The target is a metal-binding protein from Bacteroidota. Its site combines a helical stretch with neighbouring strands and loops, and the binder is a nanobody.

Target sequence: MKKLPKLGCACEKQDLIESEYRTSNVGIDFTGGRNAEVSIIQCKLCQRIWLKYLVENESLTKSWRWYKGIIAKKEVAGMRPEDAVEHLENLDWYIFGGSYFESTGTFGQGKLNVDL

Starting nanobody: QVQLQESGGGLVQPGGSLRLSCAASGFSSPDDMDSWVRQAPGEGREWVSSISVGTLTTYYADSVKGRFTIARDNVKNTLYLLMDSLKSDDTAVYYCARLVVNPRDRLVLYWGQGTQVTVSS

Modelled complex:
């Protein structure tokens, strides 16, 4: 069991506003009807590259969820939207938040709560 | 803009060898990452290999490790994939890709058009 890393950048504590990232779209994960948006984002402050997974149930209020976990540059070209959840679940840690969790950023590991 | 064009694909017998090339136009940055990705008929894309432009550190998928070699000629701005001990499972369209990472550009993943590799007896 690995310890959580020491925090350095604000992007490791919460999701920064969109203008603080450079973004490359990966696609949509249709698994289970989720239609989740998958992107690669780079923090302008610390240059770290993240895989971001964004899902919502449009029929419910406070259903917006985001997950953000580290991805190496070598992994970016092979990332498929349907593999994003597995990638994040296999990390030592990720960050998640959104209205569903009433959180601007929380450390997590293991299984993502992405079911609609 | 970055443009990528693959070449060197073809038909080869099991156990044979091929060399793929990917000619790139435009300036490259030490922060960039070049990759080969393949896609077999009816399947999703599968990462094959990557090389850091700046450090030339190489990375390989387990399925090709020991059989494929990625290399880069910085003078020619050309990426290579040397494929040995080819198997029928290696049959696919092979794409080169460049993840461009620099302060002036957006984070952008560029793709080539692909080259067909067919391994059959």
């Amino acid at each position: 069991m690995k310890k959580l890393p020491k925090l350095g950048c604000a992007c490791e504590k919460q999701d920064l506003i969109e203008s603080e990232y450079r973004t490359s779209n990966v696609g949509i994960d249709f698994t289970g009807g989720r239609n989740a948006e998958v992107s690669i984002i780079q923090c302008k402050l610390c240059q770290r590259i993240w895989l971001k997974y964004l899902v919502e149930n449009e029929s419910l209020t406070k259903s917006w969820r985001w997950y953000k976990g580290i991805i190496a540059k070598k992994e970016v070209a092979g990332m498929r939207p349907e593999d994003a959840v597995e990638h994040l679940e296999n990390l030592d840690w990720y960050i998640f938040g959104g209205s569903y969790f009433e959180s601007t950023g929380t450390f997590g590991q293991g299984k993502l709560n992405v079911d609609l | 803009q970055v443009q990528l064009q693959e070449s060197g694909g073809g038909l080869v017998q099991p156990g044979g060898s091929l060399r793929l090339s990917c000619a790139a136009s435009g300036f490259s940055s030490p922060d960039d990452m070049d990759s080969w990705v393949r896609q077999a008929p009816g399947e999703g894309r599968e990462w094959v290999s990557s090389i850091s432009v700046g450090t030339l550190t190489t990375y390989y998928a387990d399925s090709v490790k020991g059989r494929f070699t990625i290399a880069r000629d910085n003078v020619k701005n050309t990426l290579y994939l040397l494929m040995d001990s080819l198997k029928s499972d290696d049959t696919a369209v092979y794409y080169c890709a460049r993840l461009v990472v620099n302060p002036r550009d957006r984070l952008v993943l560029y793709w080539g058009q692909g080259t067909q590799v067919t391994v059959s007896s």

All structures and binding changes here are computed predictions, not experimental observations. Residues are numbered sequentially along each chain, not by an antibody scheme. Each variant is made from the best design so far, called the template.

True or false: glycine in place of Ser35, a CDR1 residue that grazes target Ala77, would cost the binder some binding? True, the predicted loss is large. The variant has no reliable bound position. So faint a contact hardly explains this, though glycine may loosen the nanobody's own structure.

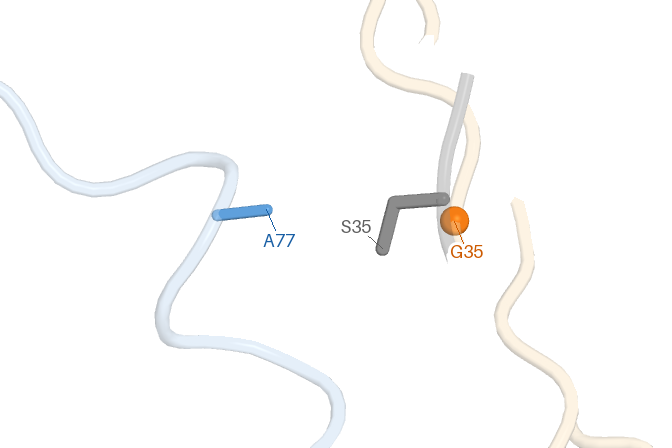
Glycine in place of Ser35 near target Ala77, with the old side chain gray, the new residue orange and the target blue. Throughout, dashed lines are the polar contacts of just the one model drawn; the description keeps to bonds found in a majority of the models.

The backbone of Asp31 in CDR1 hydrogen-bonds to target Lys73. Is threonine in its place enhancing, neutral or detrimental? Enhancing, by prediction, and this variant becomes the template. The backbone bond persists, while binder Val101 and Asp105 now meet target Arg22, the aspartate through a salt bridge. The benefit may therefore be indirect, arising from how CDR3 settles.

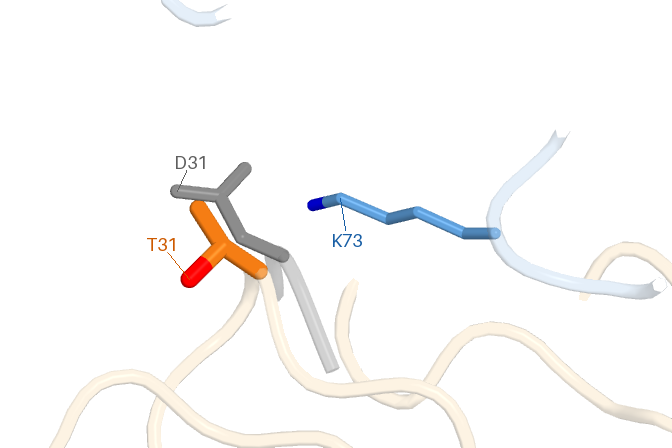
Threonine in place of Asp31, beside target Lys73.

Val101 in CDR3 rests against target Arg22. How does tryptophan in its place compare with the template? It is predicted to underperform badly, and no convincing complex emerges. The large indole ring may not fit the loop as it is arranged here.

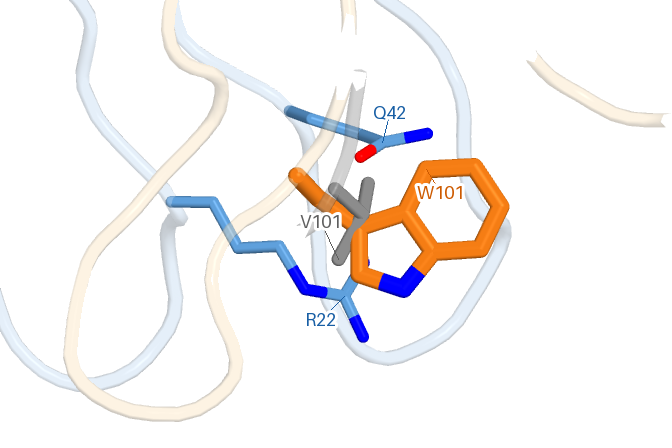
Tryptophan in place of Val101, laid onto the template's pose near target Arg22 and Gln42.

True or false: phenylalanine in place of the same Val101, next to target Arg22, would weaken binding? True, predicted binding falls sharply. The nanobody's placement is again uncertain, which suggests that this loop also struggles to house a smaller aromatic ring.

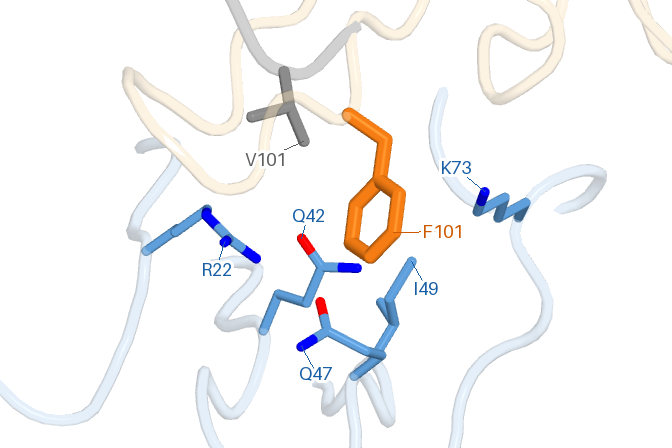
Phenylalanine in place of Val101, laid onto the template's pose among target Arg22, Gln42, Gln47, Ile49 and Lys73.

Would isoleucine in place of Val101, at that same contact with target Arg22, be enhancing, neutral or detrimental? Strongly detrimental, as modelled. Isoleucine keeps the contact and binder Leu107 reaches target Gln42, but binder Asp105 no longer nestles against Arg22. In this template, even one extra carbon seems to disturb the loop.

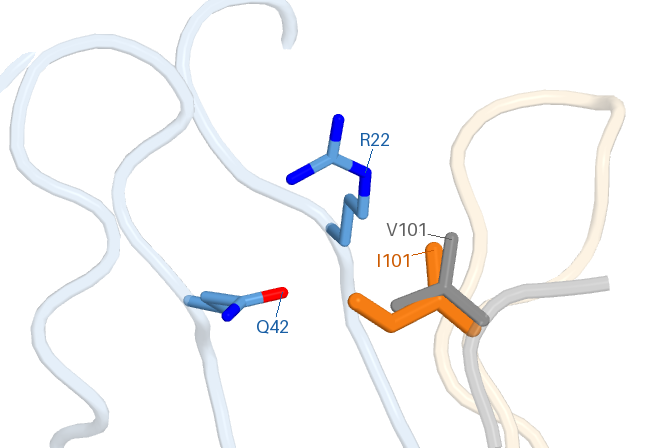
Isoleucine in place of Val101, with target Arg22 and Gln42.

Arg106 in CDR3 has no lasting contact with the target. How does glutamate in its place compare? It is predicted to outperform the template and is carried forward alongside Thr31. Glu106 only brushes target Arg22, so the likely benefit is electrostatic: a negative charge replaces a positive one near a site rich in arginine and lysine.

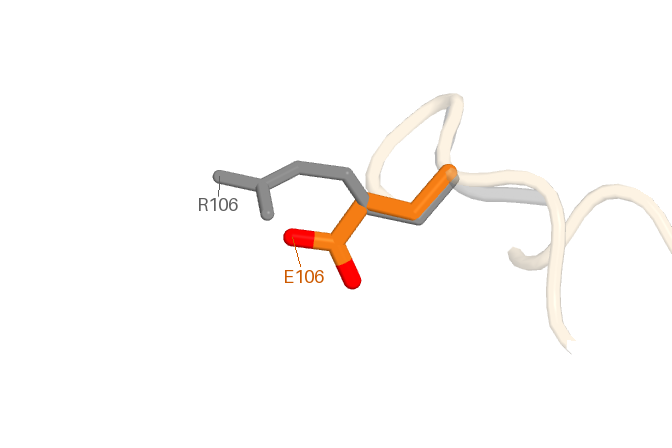
Glutamate in place of Arg106, with no target residue close enough to draw.

True or false: alanine in place of Thr58, a CDR2 residue without a regular target partner, would cost some binding? False; predicted binding is about the same, and the template stays. Alanine does not engage the target either, so the interface probably depends little on this side chain.

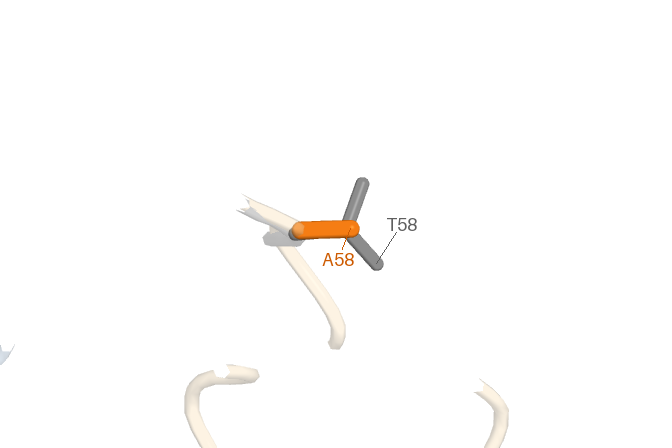
Alanine in place of Thr58, with no target residue near enough to show.

A variant has phenylalanine in place of Tyr59 in CDR2, plus valine in place of Ala97 and phenylalanine in place of Val108 in CDR3. Tyr59 lies against target Lys74, while the others skim target Ala77 and Ser24, respectively. Is the set enhancing, neutral or detrimental? Severely detrimental in the prediction, with no dependable binding arrangement. Added bulk may crowd the interface, but no single mutation can be blamed.

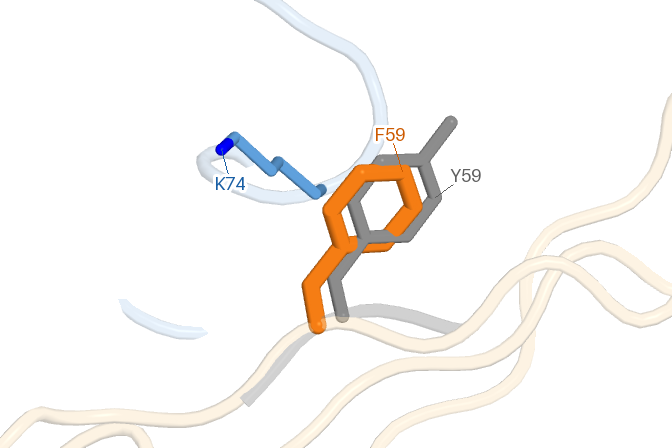
Phenylalanine in place of Tyr59, beside target Lys74.

Leu107 in CDR3 covers target Arg22, Ser24 and Ile40 on the strands. How does isoleucine in its place fare? It is expected to fall far below the template. Isoleucine touches target Arg22 and Ile49. Binder Pro103 and Asp105 gain backbone hydrogen bonds to Arg22, but Val101 and Asp105 lose their close fit against it, and the salt bridge disappears. Branching nearer the backbone apparently rearranges the loop.

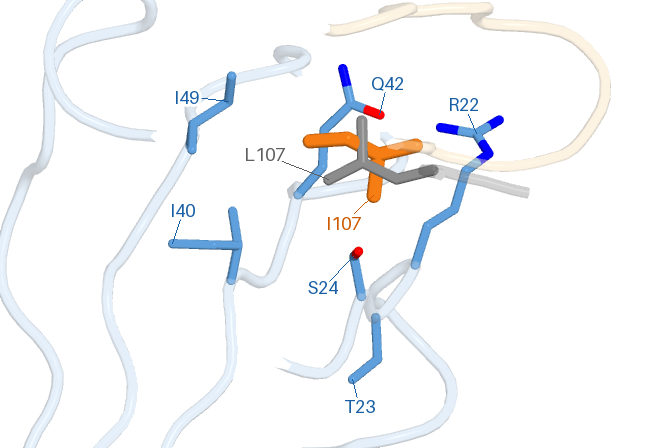
Isoleucine in place of Leu107, among target Arg22, Thr23, Ser24, Ile40, Gln42 and Ile49.

True or false: glutamine in place of Met33, which leans on target Lys73 from CDR1, would reduce binding? True, binding is predicted to drop. Glutamine touches both Lys73 and Lys74 of the target, so lost contact is no explanation. Methionine's nonpolar chain may better suit the hydrocarbon stem of a lysine.

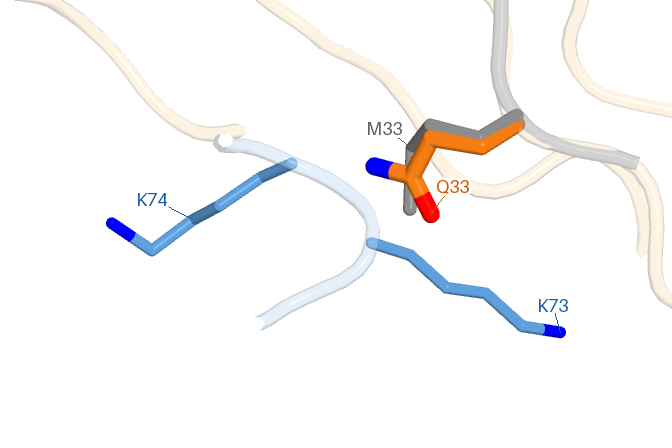
Glutamine in place of Met33, with target Lys73 and Lys74.

Taken alone, is phenylalanine in place of Tyr59, against target Lys74, enhancing, neutral or detrimental? Roughly neutral for predicted affinity, so the template keeps tyrosine. The ring still meets Lys74, suggesting that the hydroxyl is dispensable. The earlier triple variant thus probably suffers from its mutations at 97 or 108, or from the combination.

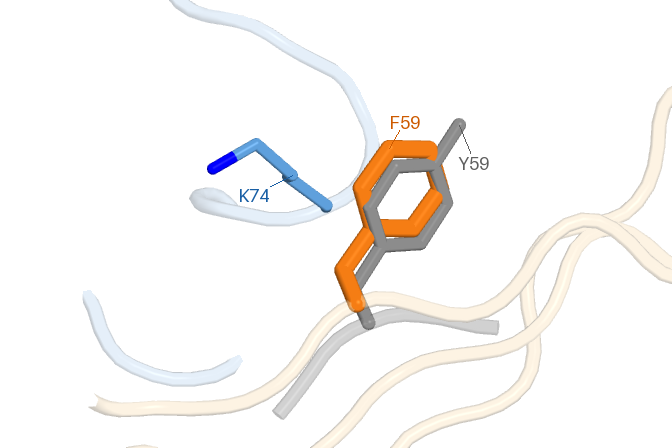
Phenylalanine in place of Tyr59, next to target Lys74.

Ser35 lightly touches target Ala77, Leu99 in CDR3 contacts target Lys73 and Val76, and Val101 meets target Arg22. How do arginine in place of Ser35, proline in place of Leu99 and leucine in place of Val101 fare together? They are predicted to trail the template by far, leaving no credible complex. Crowding, charge repulsion or a backbone constrained by proline could each contribute.

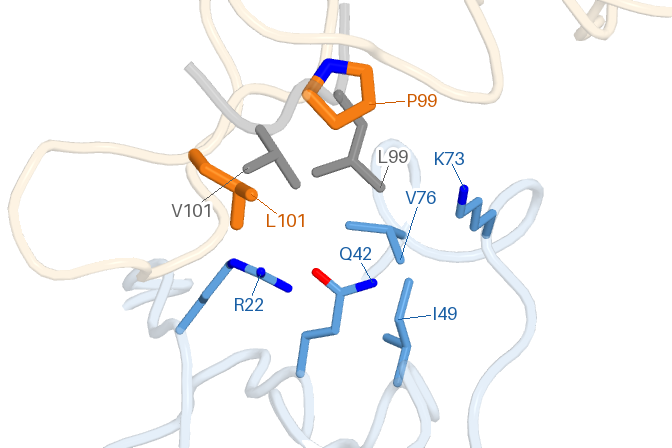
Proline in place of Leu99 and leucine in place of Val101, laid onto the template's pose near target Arg22, Gln42, Ile49, Lys73 and Val76.

Asp105 in CDR3 sits against target Arg22 and forms a salt bridge with it. True or false: glutamine in its place would cost binding? True, some computed binding is lost. Glutamine hydrogen-bonds to Arg22 through both backbone and side chain, but these neutral bonds apparently cannot replace the charge pair.

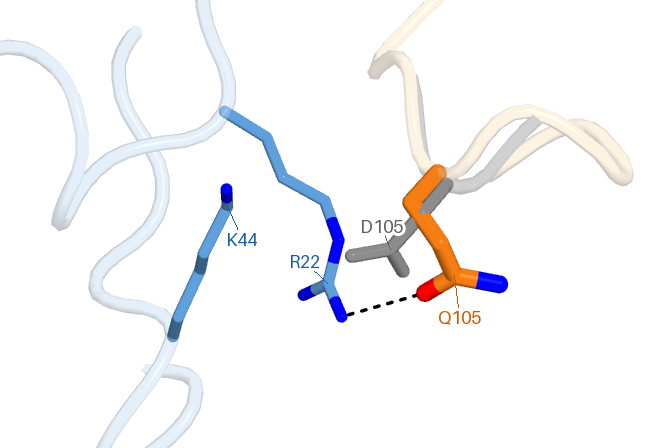
Glutamine in place of Asp105, with target Arg22 and Lys44.

Within CDR3, Asp105 pairs with target Arg22, Val108 grazes target Ser24, and Leu109 rests on target Ala77. Are threonine in place of Asp105, isoleucine in place of Val108 and serine in place of Leu109 jointly enhancing, neutral or detrimental? Highly detrimental, by prediction, and the bound orientation is unresolved. Removing a charge and a hydrophobic contact together is a plausible cause, though the effects cannot be separated.

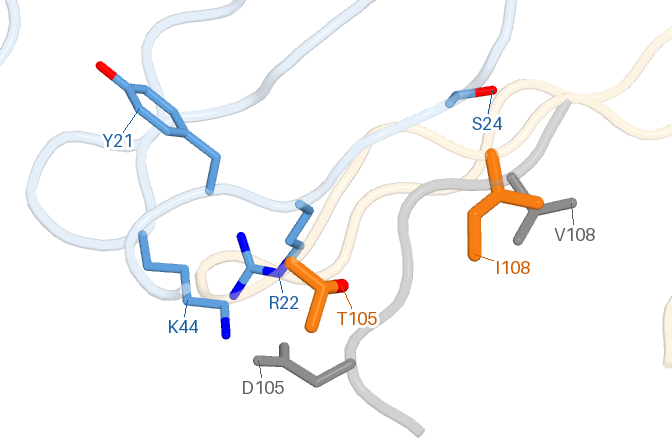
Threonine in place of Asp105 and isoleucine in place of Val108, laid onto the template's pose near target Tyr21, Arg22, Ser24 and Lys44.

Ser50 and Tyr59 in CDR2 both contact target Lys74, while Val108 just reaches target Ser24. How does a variant with glutamine in place of Ser50, tryptophan in place of Tyr59 and leucine in place of Val108 compare? It is expected to do far worse than the template and cannot be placed reliably. All three side chains grow, so crowding, perhaps around Lys74, may be responsible.

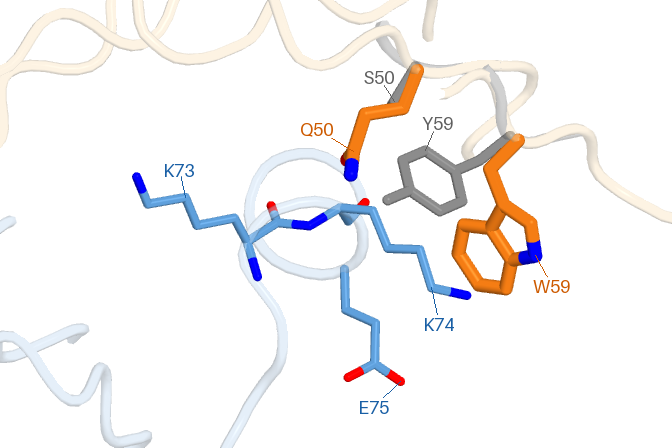
Glutamine in place of Ser50 and tryptophan in place of Tyr59, laid onto the template's pose beside target Lys73, Lys74 and Glu75.

True or false: aspartate in place of Tyr59, whose neighbour is the positively charged target Lys74, would weaken binding? True, the modelled loss is large, with no well-defined complex. Since phenylalanine is tolerated here, the lysine seems to need a broad ring to lie against, which a short carboxylate cannot supply despite its opposite charge.

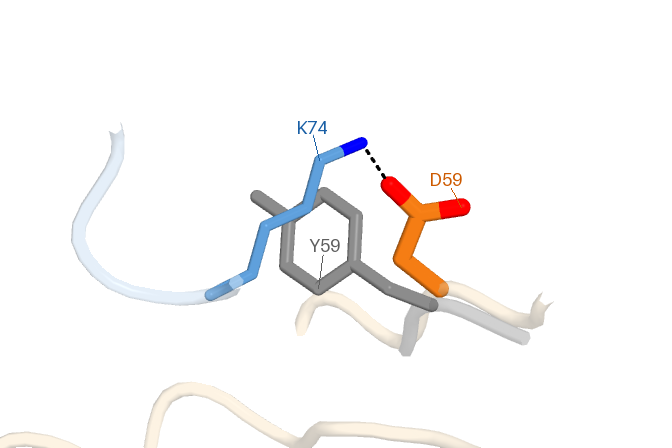
Aspartate in place of Tyr59, beside target Lys74.

Thr31 bonds through its backbone to target Lys73, Val100 in CDR3 has no persistent target contact, and Val101 touches target Arg22. Are aspartate in place of Thr31, alanine in place of Val100 and isoleucine in place of Val101 together enhancing, neutral or detrimental? Enhancing for predicted affinity, and all three enter the template.

Each position keeps its former contacts, or lack of them, so these do not explain the gain. Isoleucine alone does much worse in an earlier template that still has Arg106, and Asp31 reverses a favorable mutation. Perhaps the smaller Ala100 lets the loop accommodate isoleucine, but no variant isolates that effect.

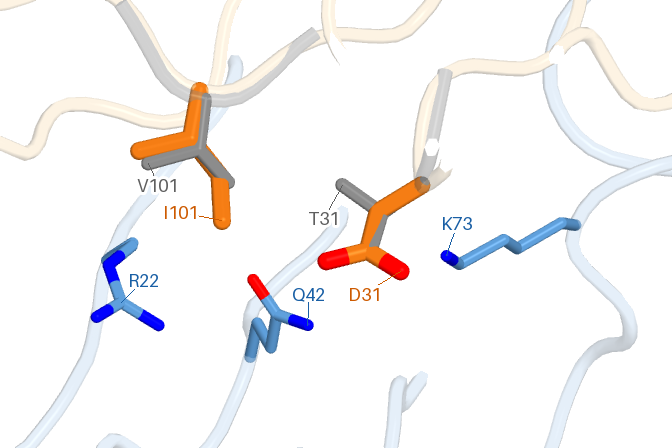
Isoleucine in place of Val101 and aspartate in place of Thr31, with target Arg22, Gln42 and Lys73.

How does tyrosine in place of Leu107, which lies over target Arg22, Ser24 and Ile40, compare with this new template? It is predicted to underperform by a wide margin. Tyrosine keeps those partners and adds target Thr23 and Gln42, while binder Asp105 gains a salt bridge to target Lys44. The contacts do not account for the loss; the larger, more polar side chain may strain the fit.

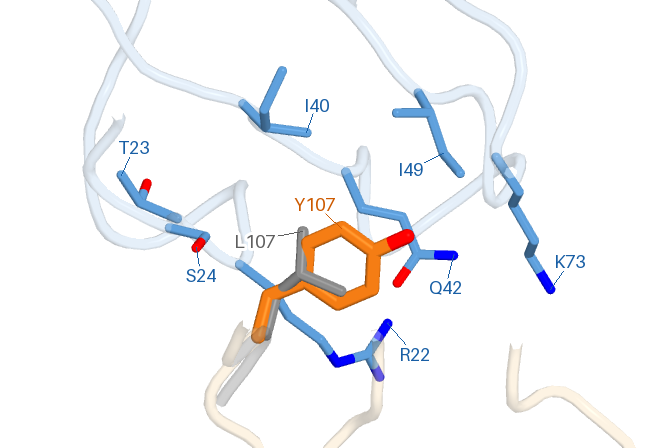
Tyrosine in place of Leu107, among target Arg22, Thr23, Ser24, Ile40, Gln42, Ile49 and Lys73.

The best design overall has alanine in place of Val100, isoleucine in place of Val101 and glutamate in place of Arg106, with position 31 back at its original aspartate. It is predicted to bind far better than the start, and its interface is modelled with confidence.

Final nanobody: QVQLQESGGGLVQPGGSLRLSCAASGFSSPDDMDSWVRQAPGEGREWVSSISVGTLTTYYADSVKGRFTIARDNVKNTLYLLMDSLKSDDTAVYYCARLAINPRDELVLYWGQGTQVTVSS

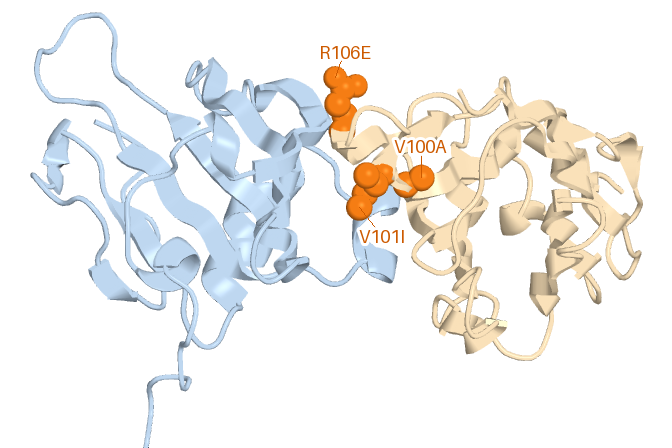
The whole final complex, with the target pale blue, the binder pale orange and the side chains that differ from the start as orange spheres.

Along the target's helix, the predictions favor a largely nonpolar binder surface. Met33 and Leu99 meet target Lys73, a tyrosine or phenylalanine at 59 supports target Lys74, and Val37, Leu109 and Trp111 surround target Ala77. Hydrogen bonds frame this patch, running from the Asp31 backbone to target Lys73, from Trp47 and Ser50 to the backbone of target Lys74, and from framework Arg45 to that of target Met79.

On the strands, they favor a CDR3 fitted around target Arg22, with aspartate at 105 for the salt bridge, glutamate over arginine at 106, and leucine at 107. Position 101 suits a modest aliphatic side chain, with isoleucine favored only in the company of Asp31, Ala100 and Glu106 among these variants. The predictions argue against aromatic rings at 101, isoleucine or tyrosine at 107, glycine at 35, glutamine at 33 or 105, and aspartate at 59. Even on this positively charged site, neither an added negative charge nor extra contacts assure better predicted binding.